Nanobody edits against an HTH Crp-type protein from Eubacteriales

The surface covered by the nanobody spanned one face of a helix, neighbouring strands and nearby loops, with hydrophobic side chains in the middle and acidic ones around the edge. It belonged to an HTH Crp-type domain-containing protein from Eubacteriales, possibly a single domain of it. All structures and binding outcomes here were computed predictions, not measurements.

Target sequence: MSVNFRKIIQYITSSEYRYPLNNEFLELLHKEDLKIEFADKNELLISNEMPSNYIFLLLDGYCRTEKYSASGKLLKSIAAGPIQIYGLFEAVHPTLTQHTATIRCITSCAYIRILNKRYIDELLADPAFGWGNIQYLSSFINQVLTENDSLLLNNTRDKLLLQLYQYCPGTRFPTILKVKKEELAQILNISLRTLYRQLDFLYSEGLISSSRGKILITEIQYYKIQDILNGLF

Starting nanobody: QVQLVESGGGLVQAGDSLRLSCAASGRFFILLPAGWFRQAPGKERERVASINPSGSETDYADSVKGRFTISRDNAKRTLYLQMNTLKPEDTAVYYCAAKRNSRWRYWGQGTQVTVSS

Predicted structure:
């Protein structure tokens, strides 16, 4: 019995996960014949019209979930970086046969596709792999609940702070955020002009810094932002 | 986004060895299969060797098996081709390449290897 899927999910869900995918992880993917695929910025990783046949493991880059509400409004979720397991919800759901949302690449992305049957067979065969996936889904639910808290926030500054905080892994400092300002404005549903004004306020308050045109967050800034956010909820 | 630059080419005598290097830029390089190609005058470009992202699996053209060794150092983002027992038939421009979505998408400008009798 191969335990390589267990090792892959443990690597991905570890609080110590590090961006550079090392040769050990790359070899696990090779042993399981999991080929890394790439998508360009703005490409759809998943269309909501697609049958749910694959689970997509995001290894590098940022994606956003898009769906239409019952009233026809286009809803855009928070942008999420690695690691994400897209399609897992649909694959394990007792009645869903199609993807429930569109996944759009905000940056160029690297990912893996895994057939649902193969993934589910591994879940059923290896309790530790199954547990890792339950932990992933639990964390995803917590993130959704946190995003709902953002809907309760009254002002753009606090929403921006929450979004910036969510981009930080919390384990390596200083963090340089890769998200483009145009994409961040879209995520927050504000004009680019409004975003720059709010960023200027945060720079002036010393909560964020700039490095070569990108947003930089130091360890001290991260914990100051965390304290502010904790006071809002 | 991946840029590739070859080095190490030159003029050598039959039986000599050469080591080619390929310096890569771009965050995705270590995730890509990579390879060496060559093009002799008047001939089409041909694959010489290829290597998977981790470096654990390699493949070689029949004409170079046992003489050439492909390797990579992902920490340095560098691809290598060790060429031993060179023959005049090995004379060509050698290209570093990386594969994206089943296609060889990224190419260097090439380095000349000339093997005299």
């Amino acid at each position: 019995m191969s335990v390589n899927f267990r090792k892959i999910i443990q690597y991905i869900t570890s609080s110590e996960y590090r961006y550079p995918l090392n040769n050990e992880f790359l070899e696990l993917l090779h042993k399981e014949d999991l080929k890394i695929e790439f998508a360009d910025k703005n490409e759809l990783l998943i269309s909501n019209e697609m049958p749910s046949n694959y689970i997509f493991l995001l290894l590098d880059g940022y994606c956003r979930t898009e769906k239409y509400s019952a009233s026809g409004k286009l809803l855009k979720s928070i942008a999420a970086g690695p690691i994400q397991i897209y399609g897992l919800f649909e694959a394990v759901h007792p009645t869903l046969t199609q993807h429930t949302a569109t996944i759009r690449c905000i940056t160029s992305c690297a990912y893996i596709r895994i057939l649902n049957k193969r993934y589910i067979d591994e879940l059923l065969a290896d309790p530790a792999f199954g547990w890792g996936n339950i932990q992933y889904l639990s964390s995803f639910i917590n993130q959704v609940l946190t995003e709902n808290d953002s809907l309760l926030l009254n002002n753009t500054r606090d929403k921006l702070l929450l979004q910036l905080y969510q981009y930080c892994p919390g384990t390596r400092f200083p963090t340089i955020l890769k998200v483009k300002k145009e994409e961040l404005a879209q995520i927050l549903n504000i004009s680019l002009r409004t975003l720059y004004r709010q960023l200027d306020f945060l720079y002036s308050e010393g909560l964020i810094s700039s490095s070569r045109g990108k947003i930089l967050i130091t360890e001290i800034q991260y914990y100051k932002i965390q304290d502010i956010l904790n006071g809002l909820f | 986004q991946v840029q590739l630059v070859e080095s190490g080419g030159g003029l050598v005598q039959a039986g000599d060895s050469l080591r080619l290097s390929c310096a890569a830029s771009g965050r995705f390089f270590i995730l890509l299969p990579a390879g060496w190609f060559r093009q002799a005058p008047g001939k089409e470009r041909e694959r010489v060797a290829s290597i998977n992202p981790s470096g654990s699996e390699t493949d070689y053209a029949d004409s170079v098996k046992g003489r050439f060794t492909i390797s990579r150092d992902n920490a340095k983002r560098t691809l290598y081709l060790q060429m031993n027992t060179l023959k005049p038939e090995d004379t060509a421009v050698y290209y570093c390449a990386a594969k994206r979505n089943s296609r060889w998408r990224y190419w260097g400008q090439g380095t000349q290897v000339t093997v005299s009798s």

Residues were numbered sequentially along each chain, not by an antibody scheme. Each step edited the binder's best design so far, called the parent, and was compared with it.

The first step put isoleucine in place of Leu32, a CDR1 residue resting on the target's Phe38. Predictions suggested this could make the binder far less potent than the parent, and the edit was dropped. No reliable pose emerged. Isoleucine is equally greasy but branches nearer the backbone, so shape may have been the problem.

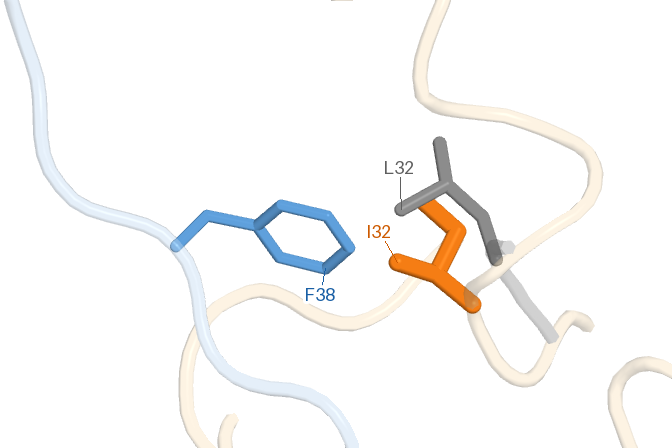
Isoleucine in place of Leu32 near Phe38, with the old side chain gray, the new one orange and target residues blue. In every panel, a dashed line is a polar contact in that particular model; the discussion ignores those that don't recur across predictions.

Next came valine in place of Arg27 in CDR1. The arginine formed a salt bridge with the target's Asp60 and hydrogen bonded to Ser108. The edit left the predicted hold far looser and was discarded. The complex could not be modelled with confidence, plausibly because valine has neither the reach nor the charge to pair with Asp60.

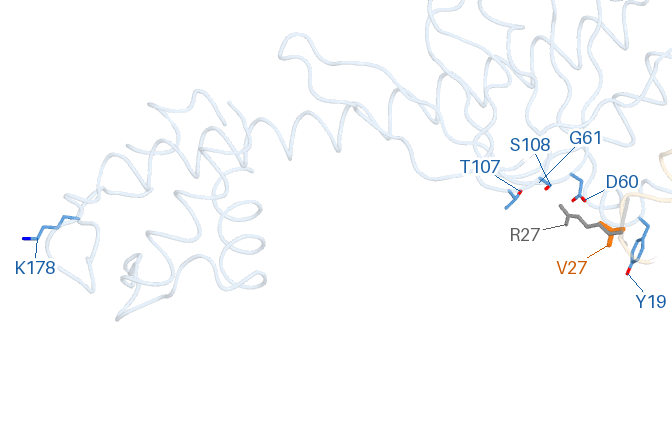
Valine in place of Arg27, with the target's Tyr19, Asp60 and Ser108.

The third step combined isoleucine in place of Phe28 with asparagine in place of Leu31, both in CDR1. Phe28 lay against the target's Phe38, Asp60, Ser108, Cys109 and Ala110, while Leu31 touched Leu21, Ile36 and Phe38. The pair was computed to be highly unfavorable, and the parent stayed. No dependable pose was found. Lost hydrophobic surface was a likely cause, though neither edit could be blamed individually.

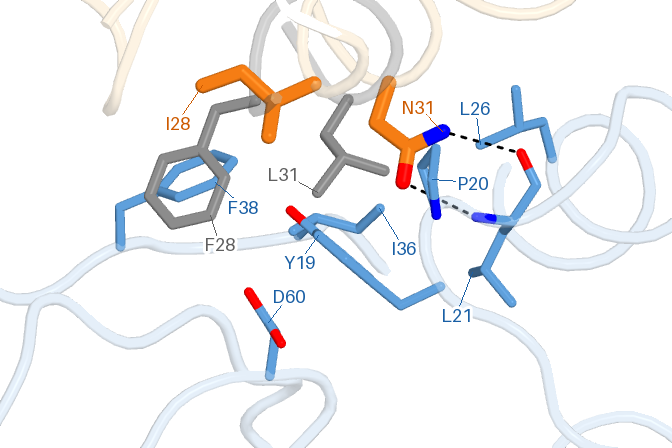
Isoleucine in place of Phe28 and asparagine in place of Leu31, with the target's Leu21, Ile36, Phe38 and Asp60.

In CDR3, glycine went in place of Arg100, which leaned on the target's Phe38 and formed a salt bridge with Asp40. The binder was predicted to become much less potent, so arginine remained. The pose was again uncertain. Glycine offers no side chain to either partner and may also have made the loop too flexible.

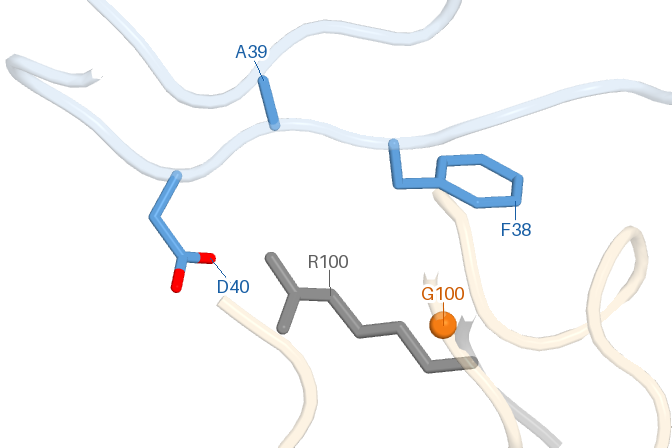
Glycine in place of Arg100, with the target's Phe38, Ala39 and Asp40.

The fifth step tried tyrosine in place of Leu31, the residue against the target's Leu21, Ile36 and Phe38. The modelled hold became tighter, and this design became the parent. Tyr31 kept those contacts, reached the target's Tyr19, Pro20 and Leu26, and hydrogen bonded to the backbone of Leu21. Filling the hydrophobic patch while adding a polar anchor apparently outweighed the loss of Arg27's bond to the target's Ser108 backbone and of Asn101's packing on Phe38.

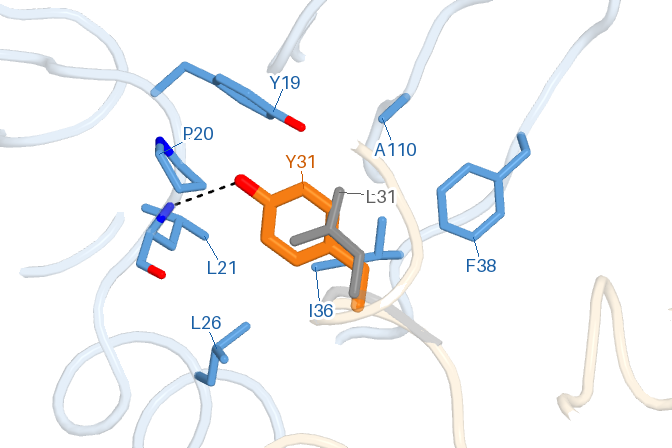
Tyrosine in place of Leu31, with the target's Tyr19, Pro20, Leu21, Leu26, Ile36 and Phe38.

In CDR2, tyrosine went in place of Ser56, which hydrogen bonded to Glu27 on the target's helix. The predicted effect was unfavorable, and serine stayed. The ring lay against Glu27 without that bond, and the binder's Glu57 came close to the same carboxylate. The lost bond and like-charge repulsion probably cost more than Phe28 gained by newly touching the target's Tyr19.

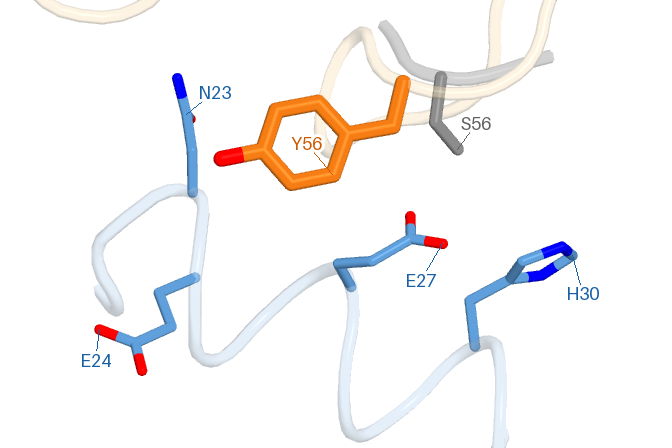
Tyrosine in place of Ser56, with the target's Asn23, Glu27 and His30.

The seventh step placed arginine in place of Phe28, whose ring sat among the target's Phe38, Asp60, Ser108, Cys109 and Ala110. Predicted potency fell far below the parent's, and the edit was dropped. No trustworthy pose was obtained. Despite the nearby Asp60, this site seemed to need a flat, nonpolar side chain more than a positive charge.

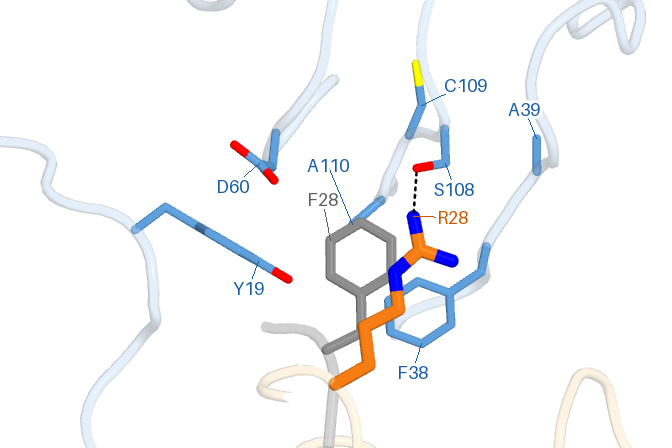
Arginine in place of Phe28, with the target's Phe38, Asp60, Cys109 and Ala110.

Then came glutamate in place of Tyr31, which covered the hydrophobic patch and bonded to the target's Leu21 backbone. This left the computed hold much looser, so tyrosine was retained. The pose shifted, and Glu31 touched only the target's Tyr19 and Phe38, hydrogen bonding to the former. The binder's Arg27 traded target Tyr19 for Thr107 and the Ser108 backbone, and its Ile30 left Pro20. A carboxylate was probably too costly to bury in the patch.

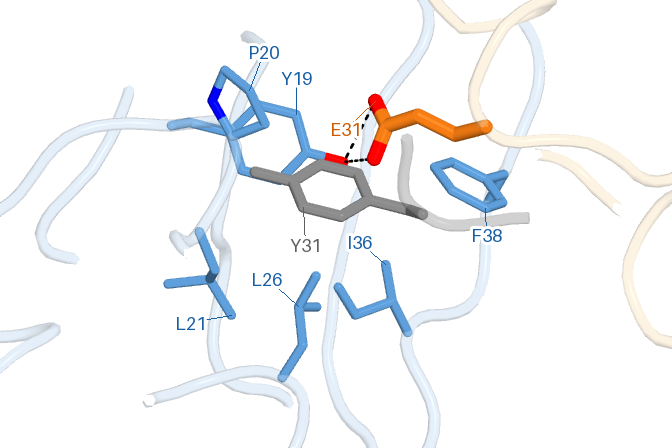
Glutamate in place of Tyr31, with the target's Tyr19, Leu21, Ile36 and Phe38.

The ninth step paired methionine in place of Leu32 with lysine in place of Arg105. Leu32 rested on the target's Phe38, and Arg105 in CDR3 only grazed Asp40. Together they were predicted to be highly favorable, and both entered the parent. Met32 still lay on Phe38 and Lys105 had no lasting target contact, so the contacts did not explain the gain. Unbranched methionine may have fitted the ring better, but neither edit was tested alone.

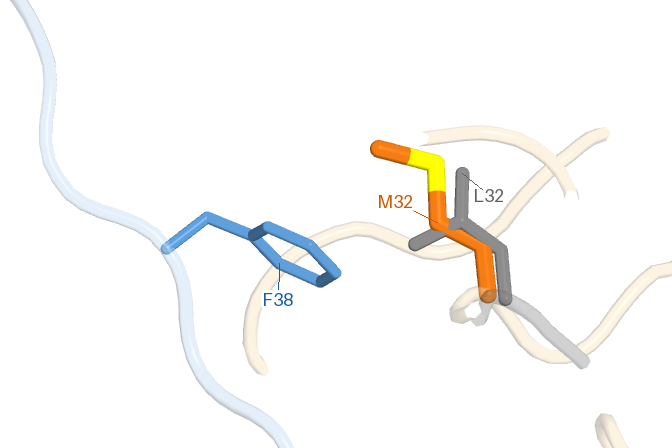
Methionine in place of Leu32, with the target's Phe38.

Phenylalanine then went in place of Lys105, which had no stable contact with the target. The binder was predicted to be about as potent as the parent, and lysine stayed. Phe105 made no lasting contact either, suggesting that the position mattered little in this parent.

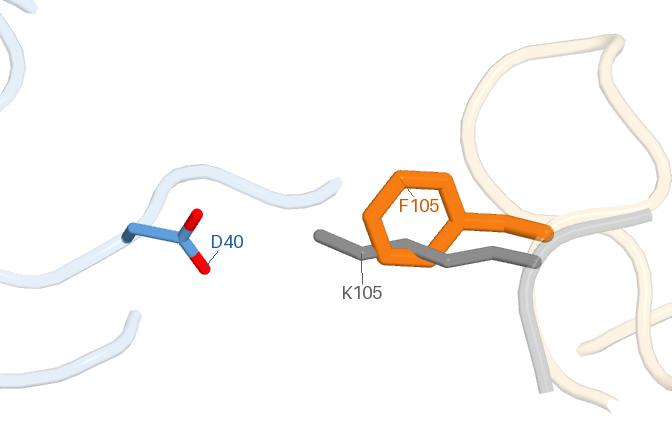
Phenylalanine in place of Lys105, with the target's Asp40.

The eleventh step combined phenylalanine in place of Tyr31 with tyrosine in place of Asn52. Tyr31 spanned the hydrophobic patch and bonded to the target's Leu21 backbone, while Asn52 in CDR2 only brushed His30. The predicted hold was far looser, and neither edit was kept. Phe31 lost the bond and touched only Leu21, Ile36 and Phe38. Tyr52 packed and hydrogen bonded at the target's Leu26 and His30, but the binder's framework Asn74 lost its bond to Asn23, and other contacts rearranged. The missing hydroxyl, crowding at the helix, or both could have been responsible.

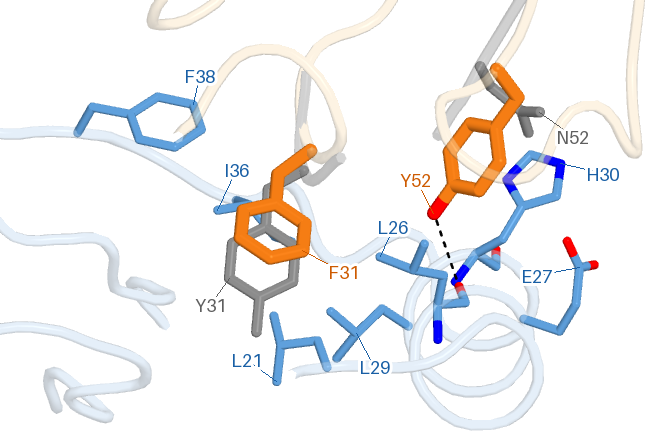
Phenylalanine in place of Tyr31 and tyrosine in place of Asn52, with the target's Leu21, Leu26, His30 and Phe38.

Next was tyrosine in place of Arg100, which lay on the target's Phe38 and paired with Asp40. The edit was computed to be favorable and was carried forward. Tyr100 packed on Phe38 and hydrogen bonded to Asp40, including its backbone, while the binder's Lys105 took up a salt bridge with Asp40. Given the glycine result, position 100 seemed to need bulk and a polar group, though not necessarily a charge.

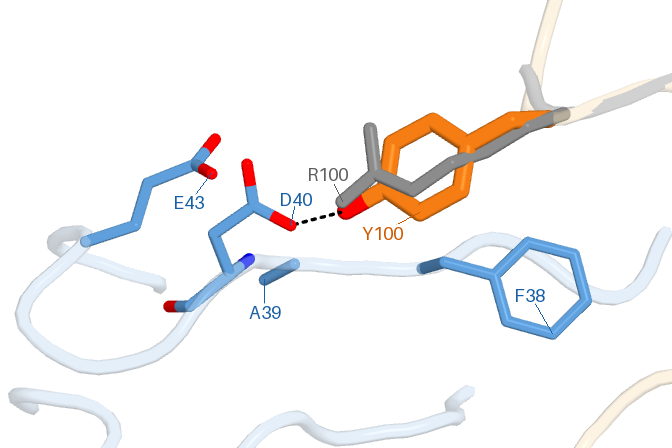
Tyrosine in place of Arg100, with the target's Phe38, Asp40 and Glu43.

The thirteenth step put proline in place of Ser56, a hydrogen-bond partner of the target's Glu27. Predictions pointed to a less potent binder, and the parent stood. Proline, which cannot donate a hydrogen bond, hardly reached Glu27. As with tyrosine here, losing that bond was the likely cost.

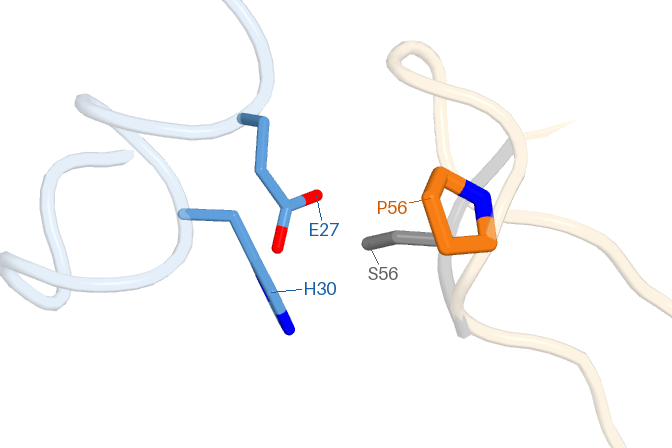
Proline in place of Ser56, with the target's Glu27 and His30.

Leucine then went in place of Ser54, a CDR2 residue that touched the target's Leu26 and hydrogen bonded to Glu27. The modelled hold was much looser, and the edit was discarded. Leu54 spread over Asn23, Leu26, Glu27 and His30, but both it and Ser56 lacked the bonds to Glu27, and the binder's Arg27 lost the target's Tyr19. Extra packing apparently could not replace those polar contacts.

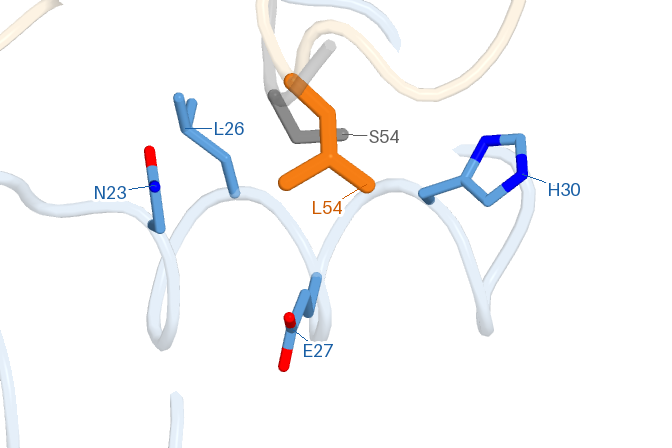
Leucine in place of Ser54, with the target's Asn23, Leu26, Glu27 and His30.

The best design came from the twelfth step and carried Tyr31, Met32, Tyr100 and Lys105. It had a confidently modelled interface and was predicted to bind far better than the start.

Final nanobody: QVQLVESGGGLVQAGDSLRLSCAASGRFFIYMPAGWFRQAPGKERERVASINPSGSETDYADSVKGRFTISRDNAKRTLYLQMNTLKPEDTAVYYCAAKYNSRWKYWGQGTQVTVSS

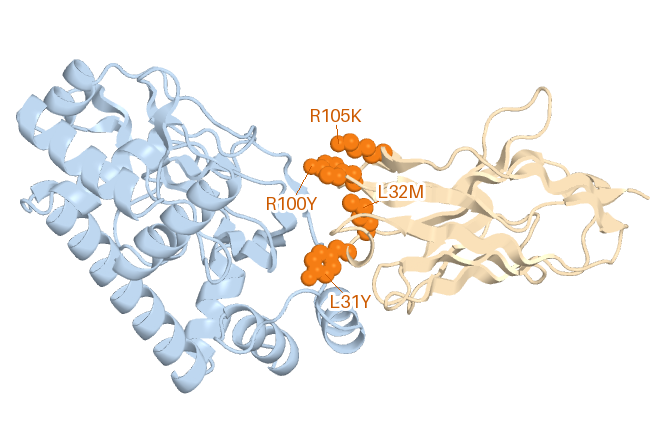
The whole final complex, with the target pale blue, the binder pale orange and side chains differing from the start as orange spheres.

Overall, the predictions favored hydrophobic and aromatic cover around the target's Phe38. On the binder, that meant phenylalanine at 28, tyrosine at 31 to fill the neighbouring patch and bond to the Leu21 backbone, and probably methionine at 32. The target's acidic edge was best met by Arg27 at Asp60, by small hydrogen-bonding serines at 54 and 56 facing Glu27, and by Tyr100 at Asp40, supported by Lys105. The predictions disfavored charge at binder positions 28 and 31, isoleucine at 32, short side chains at 27 and 100, and any CDR2 edit that gave up hydrogen bonds to the target's Glu27.